# Nanobody design against the hydrolase TatD

This site on TatD, a hydrolase from Gammaproteobacteria, sets aromatic side chains among acidic and basic ones. A binder has to cover the greasy surfaces without leaving nearby charges short of water or partners. All structures and outcomes here are computed, and none is measured.

Target: MKFTDSHCHLDFNAFTPKGSASTNLLLEQCAKESIHQIIVPAVRPDNWQNVLSLAHHNKNQPLSGCNVFACLGIHPWFLEGLAQKNLDDLAQKIVENKTQIIAIGEAGLDGVIAKQQDNINQQMLFFEFQLNLAQQHQLPIIVHHRRTHNETITLLKQVKVSRGGIIHAFSGSYQQACQYIDLGFKLGIGGTITYPRAEKTIKAIKRLPLSSLVLETDAPSMPLNGFQGEDNSPLRVIDVFEKLAELRQESKEEIAEKIEDNISTLFQLAQR

Starting nanobody, numbered sequentially rather than by an antibody scheme: EVQLVESGGGLVQAGGSLRLSCVASGIISLNVPNAWYRQPPGNERDWVATIADDYTTYADSVKGRFTVSRDNAKNTLYLQMNSLEPEDTATYYCWDDFLDIWGQGTLVTVSS

In silico complex, binder last:
Amino acid sequence: MKFTDSHCHLDFNAFTPKGSASTNLLLEQCAKESIHQIIVPAVRPDNWQNVLSLAHHNKNQPLSGCNVFACLGIHPWFLEGLAQKNLDDLAQKIVENKTQIIAIGEAGLDGVIAKQQDNINQQMLFFEFQLNLAQQHQLPIIVHHRRTHNETITLLKQVKVSRGGIIHAFSGSYQQACQYIDLGFKLGIGGTITYPRAEKTIKAIKRLPLSSLVLETDAPSMPLNGFQGEDNSPLRVIDVFEKLAELRQESKEEIAEKIEDNISTLFQLAQR
Amino acid sequence: EVQLVESGGGLVQAGGSLRLSCVASGIISLNVPNAWYRQPPGNERDWVATIADDYTTYADSVKGRFTVSRDNAKNTLYLQMNSLEPEDTATYYCWDDFLDIWGQGTLVTVSS
């Protein structure tokens, strides 16, 4: 069985305390555990080049066994001081690096941050712009959502992204999941399902088609139940998978194969 | 069981400084957003500052005076408060975004 972590901030300080040597060791460990792909979304203008460089350097190590893929975007947590110029810069960066990236992201809406910073209008403007970029460039989009399902779904209906994307760290009802699936999106299944408090999300995941699911960690954040107090890791994607397999009726081999097919189809990885 | 414990509050004169600490007992989610809130007497709890990885944001009323920081090795969140004003008088709470848990609070009183 092979695994993909569809959402990991591998460029963050938790994974680079001694520079690239630390990251390379982690990637070798992932490969030994059959984690052969990691998708790394950017979050703000000053980390775009770090994410691109990480994927580029990984490409030059053909025997590592774990491939790293870059996405470019602006995350709703990091909008302070940003304006239209930064969106124009993103658009230019995408054109310049089209062959180096597999998606737009991470983008979206965060209701907690919106309340803290009173910036929901800025978040919606930035998200809508990035949805339009995804459609213009025929790329999937990696979507952040927190306490904003209605607003997120409304914008996804208004700006249809024909390549779909991933609803990252999905948490919600079966009905909400179906709305995203009908819009062409896969659901990112992370460590949330290891927590008893996630009953609504767990009930949804038991019913959802396997064709709608992808695995993720959101490392170094979002530690799994039983791993609190440690930085999360792309190595934990196997623990997310084991929990998903406990919740489902299909064989582990069928689940793993279908999820890998979902990733390959969404990002067209057979052409890379 | 995870608990957040604030400390460092007290009585201080206007213009003074305090440093608040928030220590997690046994389980803290490193590299997730953490925040400070405050509740002035008789008022609702107000957001003060957030830290996510190296990224920090502040309420307008405290910008330039307060600094949030984190020591992941010690599982400790800090709030450095400078140039304190009587309007800063409140119970200060730390909040862990991932677990959605609050500390018990530490009282800061700023006298004129």
């Amino acid at each position: 069985m092979k695994f993909t972590d569809s959402h990991c901030h591998l460029d963050f300080n938790a994974f680079t305390p001694k520079g690239s040597a630390s990251t390379n060791l982690l990637l070798e460990q992932c490969a030994k555990e059959s984690i052969h792909q990691i998708i790394v979304p950017a979050v703000r203008p000053d980390n775009w080049q770090n994410v691109l460089s990480l994927a580029h350097h990984n490409k030059n190590q053909p025997l590592s066994g774990c491939n790293v893929f870059a996405c470019l975007g602006i995350h709703p947590w990091f909008l302070e001081g940003l304006a239209q110029k930064n969106l124009d810069d993103l658009a230019q960066k995408i054109v310049e690096n089209k062959t180096q990236i597999i998606a737009i992201g991470e983008a979206g809406l965060d209701g907690v941050i919106a309340k803290q910073q009173d910036n929901i209008n800025q978040q919606m403007l930035f998200f809508e712009f990035q949805l339009n970029l995804a459609q213009q460039h025929q790329l999937p989009i990696i979507v952040h959502h927190r306490r904003t399902h209605n607003e997120t779904i409304t914008l996804l209906k208004q700006v249809k992204v024909s390549r779909g994307g991933i609803i990252h760290a999905f948490s919600g009802s079966y009905q909400q999941a179906c709305q995203y699936i009908d819009l062409g999106f896969k659901l990112g299944i992370g460590g949330t399902i290891t927590y008893p408090r996630a009953e609504k999300t767990i009930k949804a995941i038991k019913r959802l088609p396997l064709s709608s699911l992808v695995l993720e960690t959101d490392a170094p954040s979002m530690p799994l139940n039983g791993f609190q107090g440690e930085d999360n890791s792309p190595l934990r994607v196997i623990d997310v998978f084991e929990k998903l397999a406990e919740l489902r009726q299909e064989s582990k081999e069928e689940i793993a194969e279908k999820i890998e097919d979902n990733i390959s189809t969404l990002f067209q990885l057979a052409q890379r | 069981e995870v608990q957040l414990v604030e400390s460092g509050g007290g009585l201080v004169q206007a213009g003074g400084s305090l440093r608040l600490s928030c220590v997690a007992s046994g389980i803290i989610s490193l590299n997730v957003p953490n925040a400070w809130y405050r509740q002035p007497p008789g008022n609702e709890r107000d957001w003060v500052a957030t830290i996510a990885d190296d990224y920090t944001t502040y309420a307008d009323s405290v910008k330039g005076r307060f600094t949030v920081s984190r020591d992941n090795a010690k599982n400790t969140l800090y709030l450095q408060m400078n140039s304190l004003e009587p309007e800063d008088t409140a119970t200060y709470y730390c909040w862990d975004d991932f677990l959605d848990i609050w500390g018990q609070g530490t009282l800061v009183t700023v006298s004129s």

Substitutions are in the nanobody, and each candidate is compared with the current lead, initially this starting sequence.

## The loops around target W77

The first candidate is N31->S + Y55->H + D97->F. N31 hydrogen-bonds to target S221 and D231, Y55 rests on target W77 and F78, and D97 forms a salt bridge with target R146. The combination is predicted to be very harmful. No reliable pose emerges, and no single substitution can be blamed.

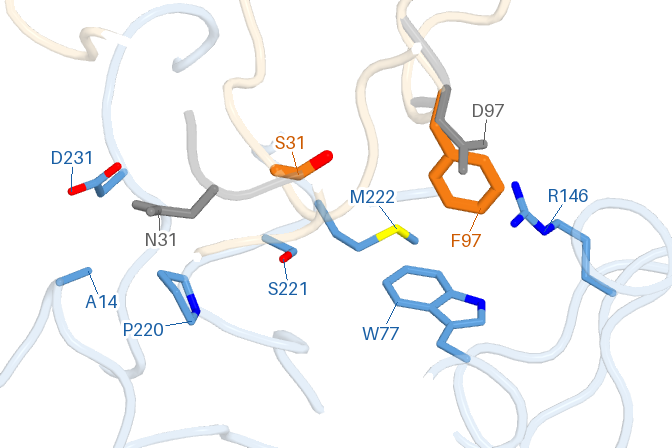
N31->S and D97->F overlaid on the starting pose near target S221, D231 and R146, with old side chains gray, new ones orange and target residues blue. Throughout, dashed lines are the polar contacts of just the one model drawn; only those that persist from model to model count as bonds in the text.

A52->M lengthens a CDR2 side chain lying against target W77. It is predicted to be helpful and becomes the current lead. Methionine keeps that contact, probably covering the ring better, and binder D54 gains a salt bridge to target R44.

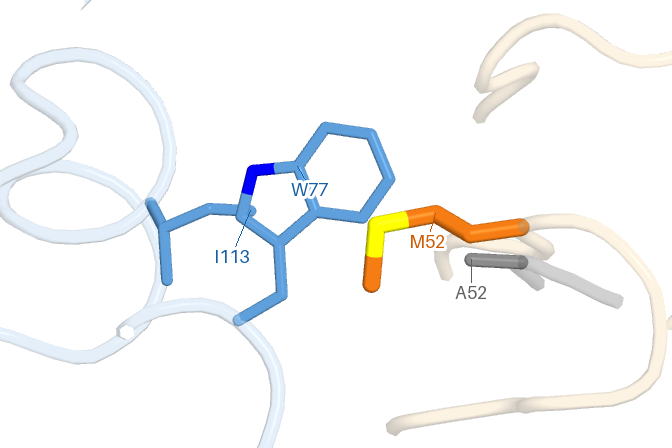
A52->M beside target W77 and I113.

P33->D replaces a CDR1 proline that also touches target W77. The change is predicted to be harmful. Aspartate pairs with target R146, but the pose shifts and binder N31 loses target P220 and S221. A charge may be costly against this ring.

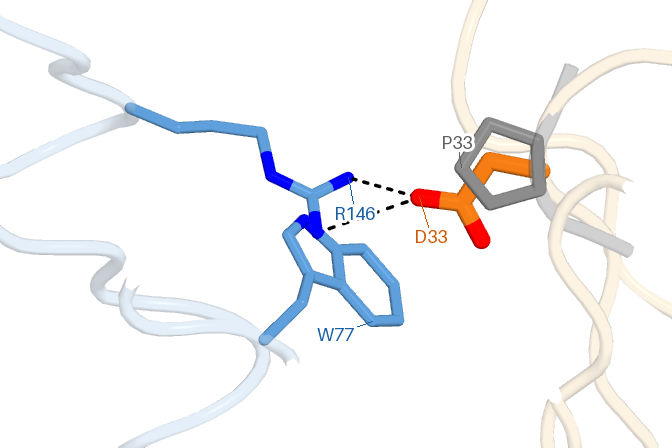
P33->D with target W77 and R146.

In D53->E + T56->I, the aspartate meets target F12 and the threonine has no steady partner. Predicted to be helpful, the pair is carried forward. E53 stays on F12, I56 grazes target E80 and binder T57 settles against target Q117. Neither substitution can claim the gain alone.

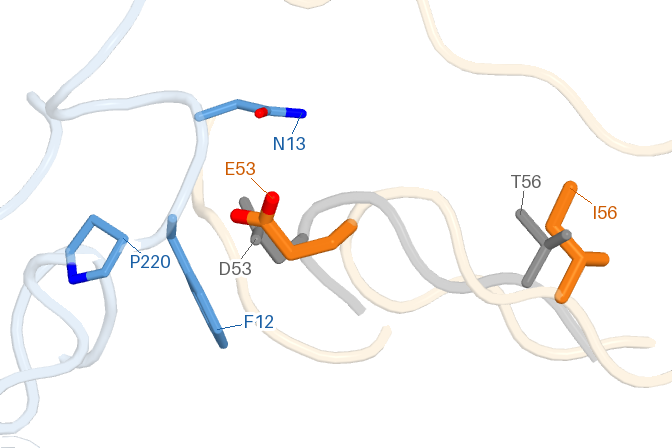
D53->E and T56->I, with target F12, N13 and P220.

L30->E + Y55->F alters a leucine that brushes target D231 and a tyrosine that touches target F78 and hydrogen-bonds to the E80 backbone. This is predicted to be strongly harmful. F55 keeps F78 but cannot make the bond, E30 finds no partner, and the pose moves. The missing hydroxyl or repulsion from D231 could contribute.

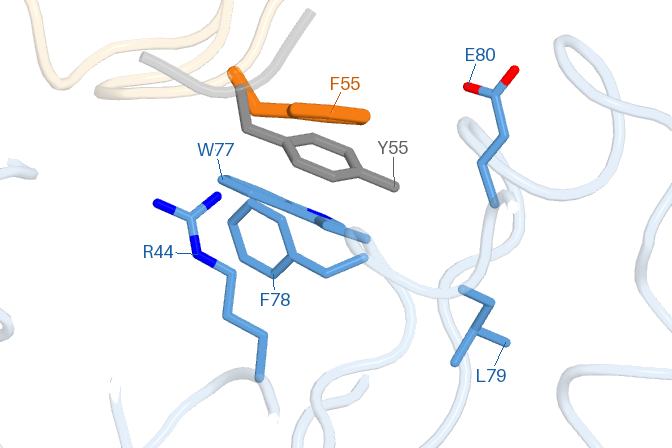
Y55->F among target R44, W77, F78 and E80.

## CDR3 and the CDR2 edge

E53->V + T57->E + F98->V changes residues that contact, respectively, target F12, target E80 and Q117, and target Y195, M222 and P223. The set is predicted to be very harmful, and gives no dependable pose. Losing a ring and placing an acid near E80 are both plausible causes.

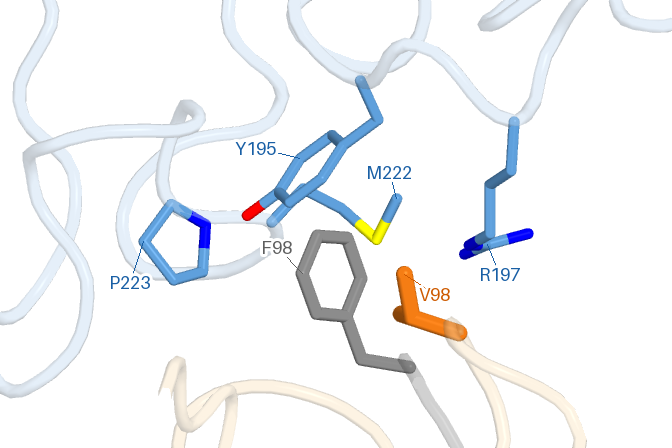
F98->V near target Y195, M222 and P223.

D97->Y replaces the CDR3 acid paired with target R146. This substitution is predicted to be helpful and joins the current lead. Tyrosine lies against target W77, D110, V112 and R146, hydrogen-bonding to W77 and D110 and, through backbone, to R146. A ring with a polar tip apparently suits this mixed pocket, outweighing the lost salt bridge and some CDR1 contacts.

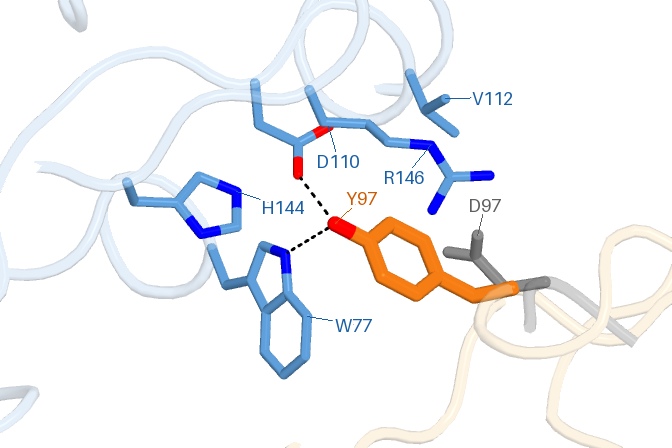
D97->Y among target W77, D110, V112 and R146.

E53->D shortens the acid resting on target F12. It is predicted to be harmless, with no real gain, so glutamate stays. Aspartate keeps the contact, suggesting that length matters little here.

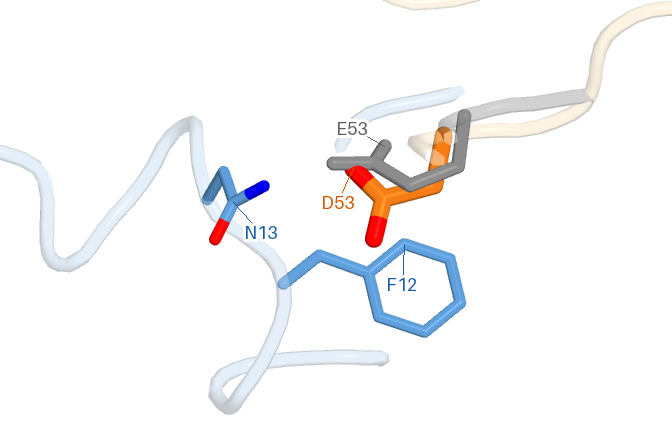
E53->D beside target F12 and N13.

G26->E + Y97->D + F98->M involves a glycine grazing target Q228, the tyrosine by target D110 and R146, and a phenylalanine now on target W77, S221 and M222. Together they are predicted to be very harmful. E26 has no steady contact, D97 makes only the R146 salt bridge, and M98 moves to target Y195 and P223. Giving up Y97 probably explains part of the loss.

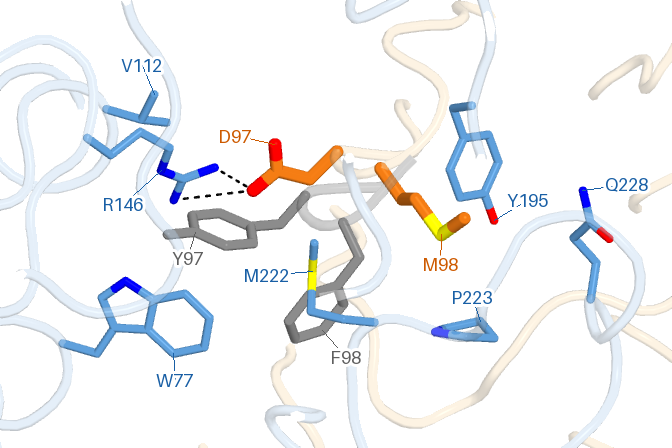
Y97->D and F98->M with target W77, R146, Y195 and P223.

E53->S removes the charge next to target F12. Even alone, it is predicted to be strongly harmful. Serine still touches F12, but the pose shifts and binder D54 leaves target R44 for F12 and N13. An acid at 53 may help position CDR2, although its direct contacts do not show how.

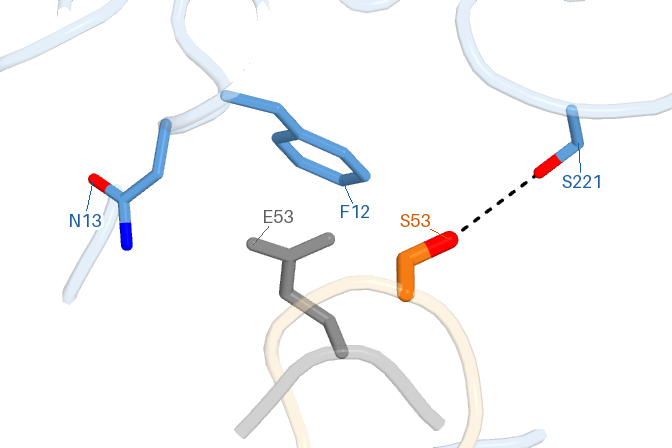
E53->S near target F12, N13 and S221.

Y97->N + F98->L + L99->I replaces both CDR3 rings on target W77 and a leucine whose backbone bonds to target R197. The candidate is predicted to be very harmful. It has no credible pose, perhaps because the smaller side chains leave the pocket underfilled.

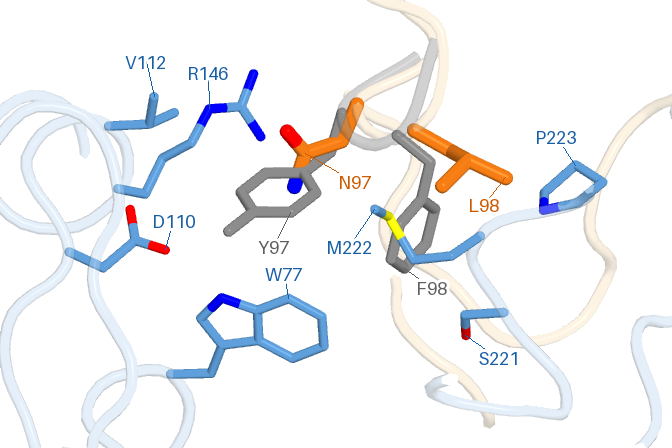
Y97->N and F98->L overlaid on the current lead's pose, with target W77, D110, R146 and M222.

## The aromatic patch and the Q228 loop

M52->A + Y55->H changes the methionine on target W77 and the tyrosine that touches target F78 and bonds to E80. The pair is predicted to be harmless but no improvement, and is not kept. Both new residues touch F78, while binder N31 and V32 gain contacts with target F12 and W77, respectively, which may compensate.

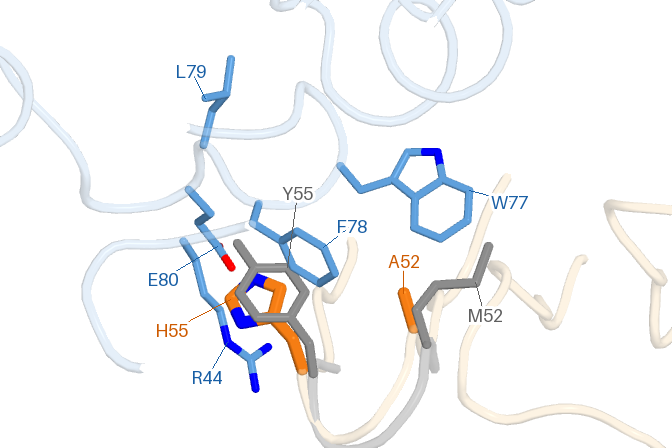
M52->A and Y55->H by target W77, F78 and E80.

In I28->A + P33->L + T57->S, I28 lies on target G229, P33 now has no steady partner, and T57 skims target E80 and Q117. The trio is predicted to be helpful and becomes the current lead. A28 makes a backbone-to-backbone hydrogen bond with target Q228 and nestles along G229 to D231. L33 reaches target W77, and S57 bonds to E80. These gains seem to outweigh lost salt bridges to target R44 and E80, though the credit cannot be divided.

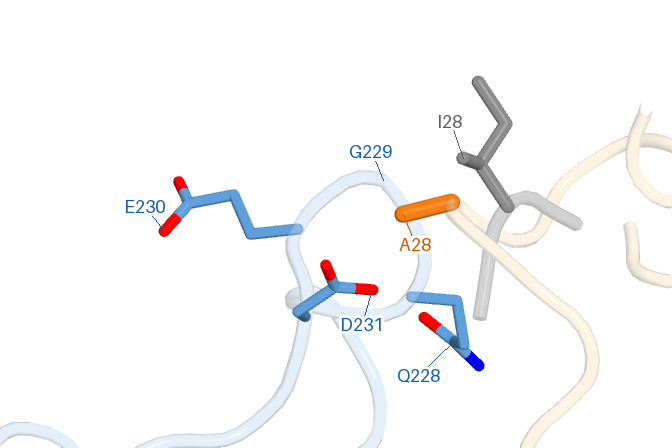
I28->A along target Q228, G229, E230 and D231.

M52->A, on its own, trims a side chain now spanning target W77 and F78. Here it is predicted to be very harmful. Alanine touches only F78, the pose shifts, and binder A28 loses target Q228 and G229. Since alanine is tolerated alongside H55 in the earlier background, the value of methionine seems to depend on its neighbors.

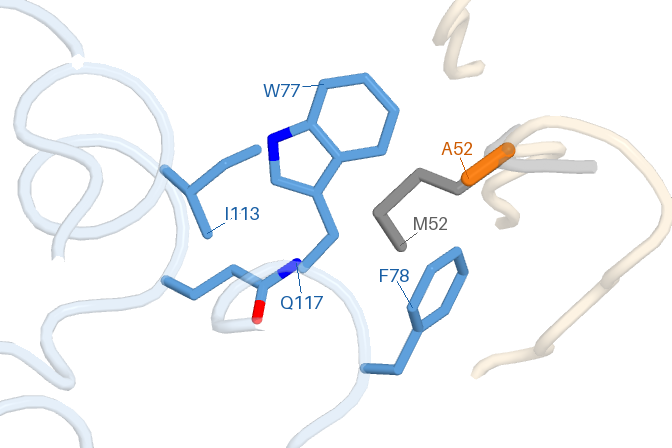
M52->A with target W77, F78 and I113.

I101->S changes a CDR3 residue with no steady target contact. It is predicted to be harmful. Serine makes no contact either, but binder L99 loses target Y195 and R197, so isoleucine may support the loop's shape.

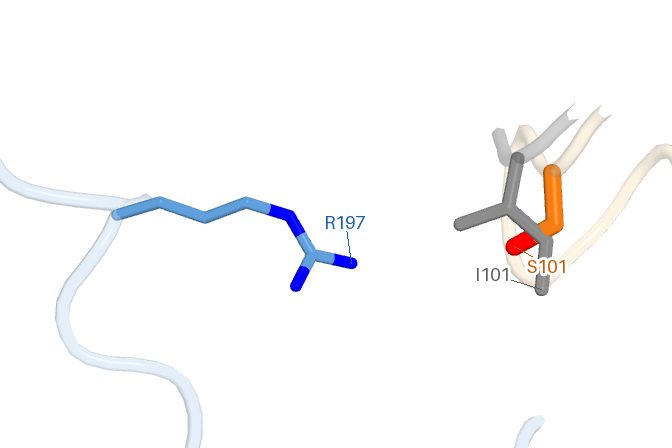
I101->S with target R197.

L33->Y enlarges a side chain resting on target W77. The swap is predicted to be strongly harmful. Tyrosine keeps W77 and adds target I113, yet binder A28 comes away from target Q228 to E230. The extra bulk probably displaces CDR1.

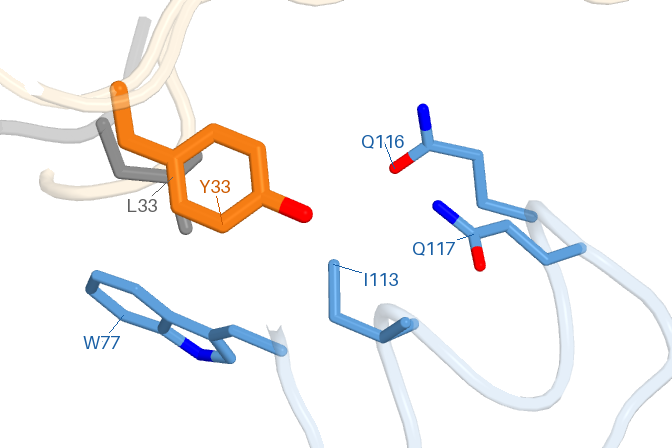
L33->Y among target W77, I113 and Q116.

N31->S + M52->A + E53->D shortens an asparagine bonded to the target P220 backbone, the methionine on target W77 and F78, and a glutamate that touches target F12 and bonds to the N13 backbone. This is predicted to be harmful. S31 has no steady partner, A52 keeps only F78, D53 keeps only F12, and binder L99 loses its contacts. Reduced reach is a likely, shared cause.

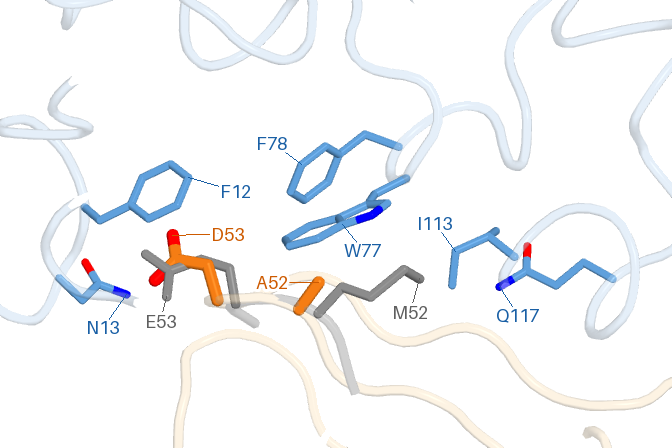
M52->A and E53->D with target F12, N13, W77 and F78.

## The whole interface

The best design carries I28->A + P33->L + A52->M + D53->E + T56->I + T57->S + D97->Y. It is predicted to be a large improvement on the start, with a confidently modelled interface.

Final sequence: EVQLVESGGGLVQAGGSLRLSCVASGIASLNVLNAWYRQPPGNERDWVATIMEDYISYADSVKGRFTVSRDNAKNTLYLQMNSLEPEDTATYYCWDYFLDIWGQGTLVTVSS

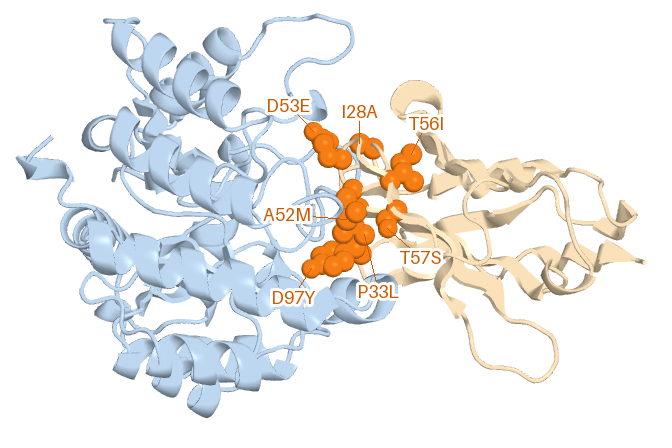
The final complex, with the target pale blue, the binder pale orange and side chains that differ from the start as orange spheres.

The predictions favor surrounding target W77 with nonpolar side chains: leucine at binder position 33, methionine at 52 and phenylalanine at 98. Tyrosine at 97 adds both packing and hydrogen bonding by target D110 and R146. At the edges, they favor an acid at 53 beside target F12 and retaining the nonpolar I101 in CDR3. The best design also has a small residue at 28 against the target Q228 loop, serine at 57 bonded to target E80, and Y55 on target F78. Its unchanged Y37, W47 and T50 bond to target Q116, and D100 pairs with target R147.

The models argue against aspartate or tyrosine at 33, serine at 53 or 101, and alanine at 52 in the final background. Every combination that removes the ring at 98 also fares badly. A new contact is of little use when making it pulls another loop off the target.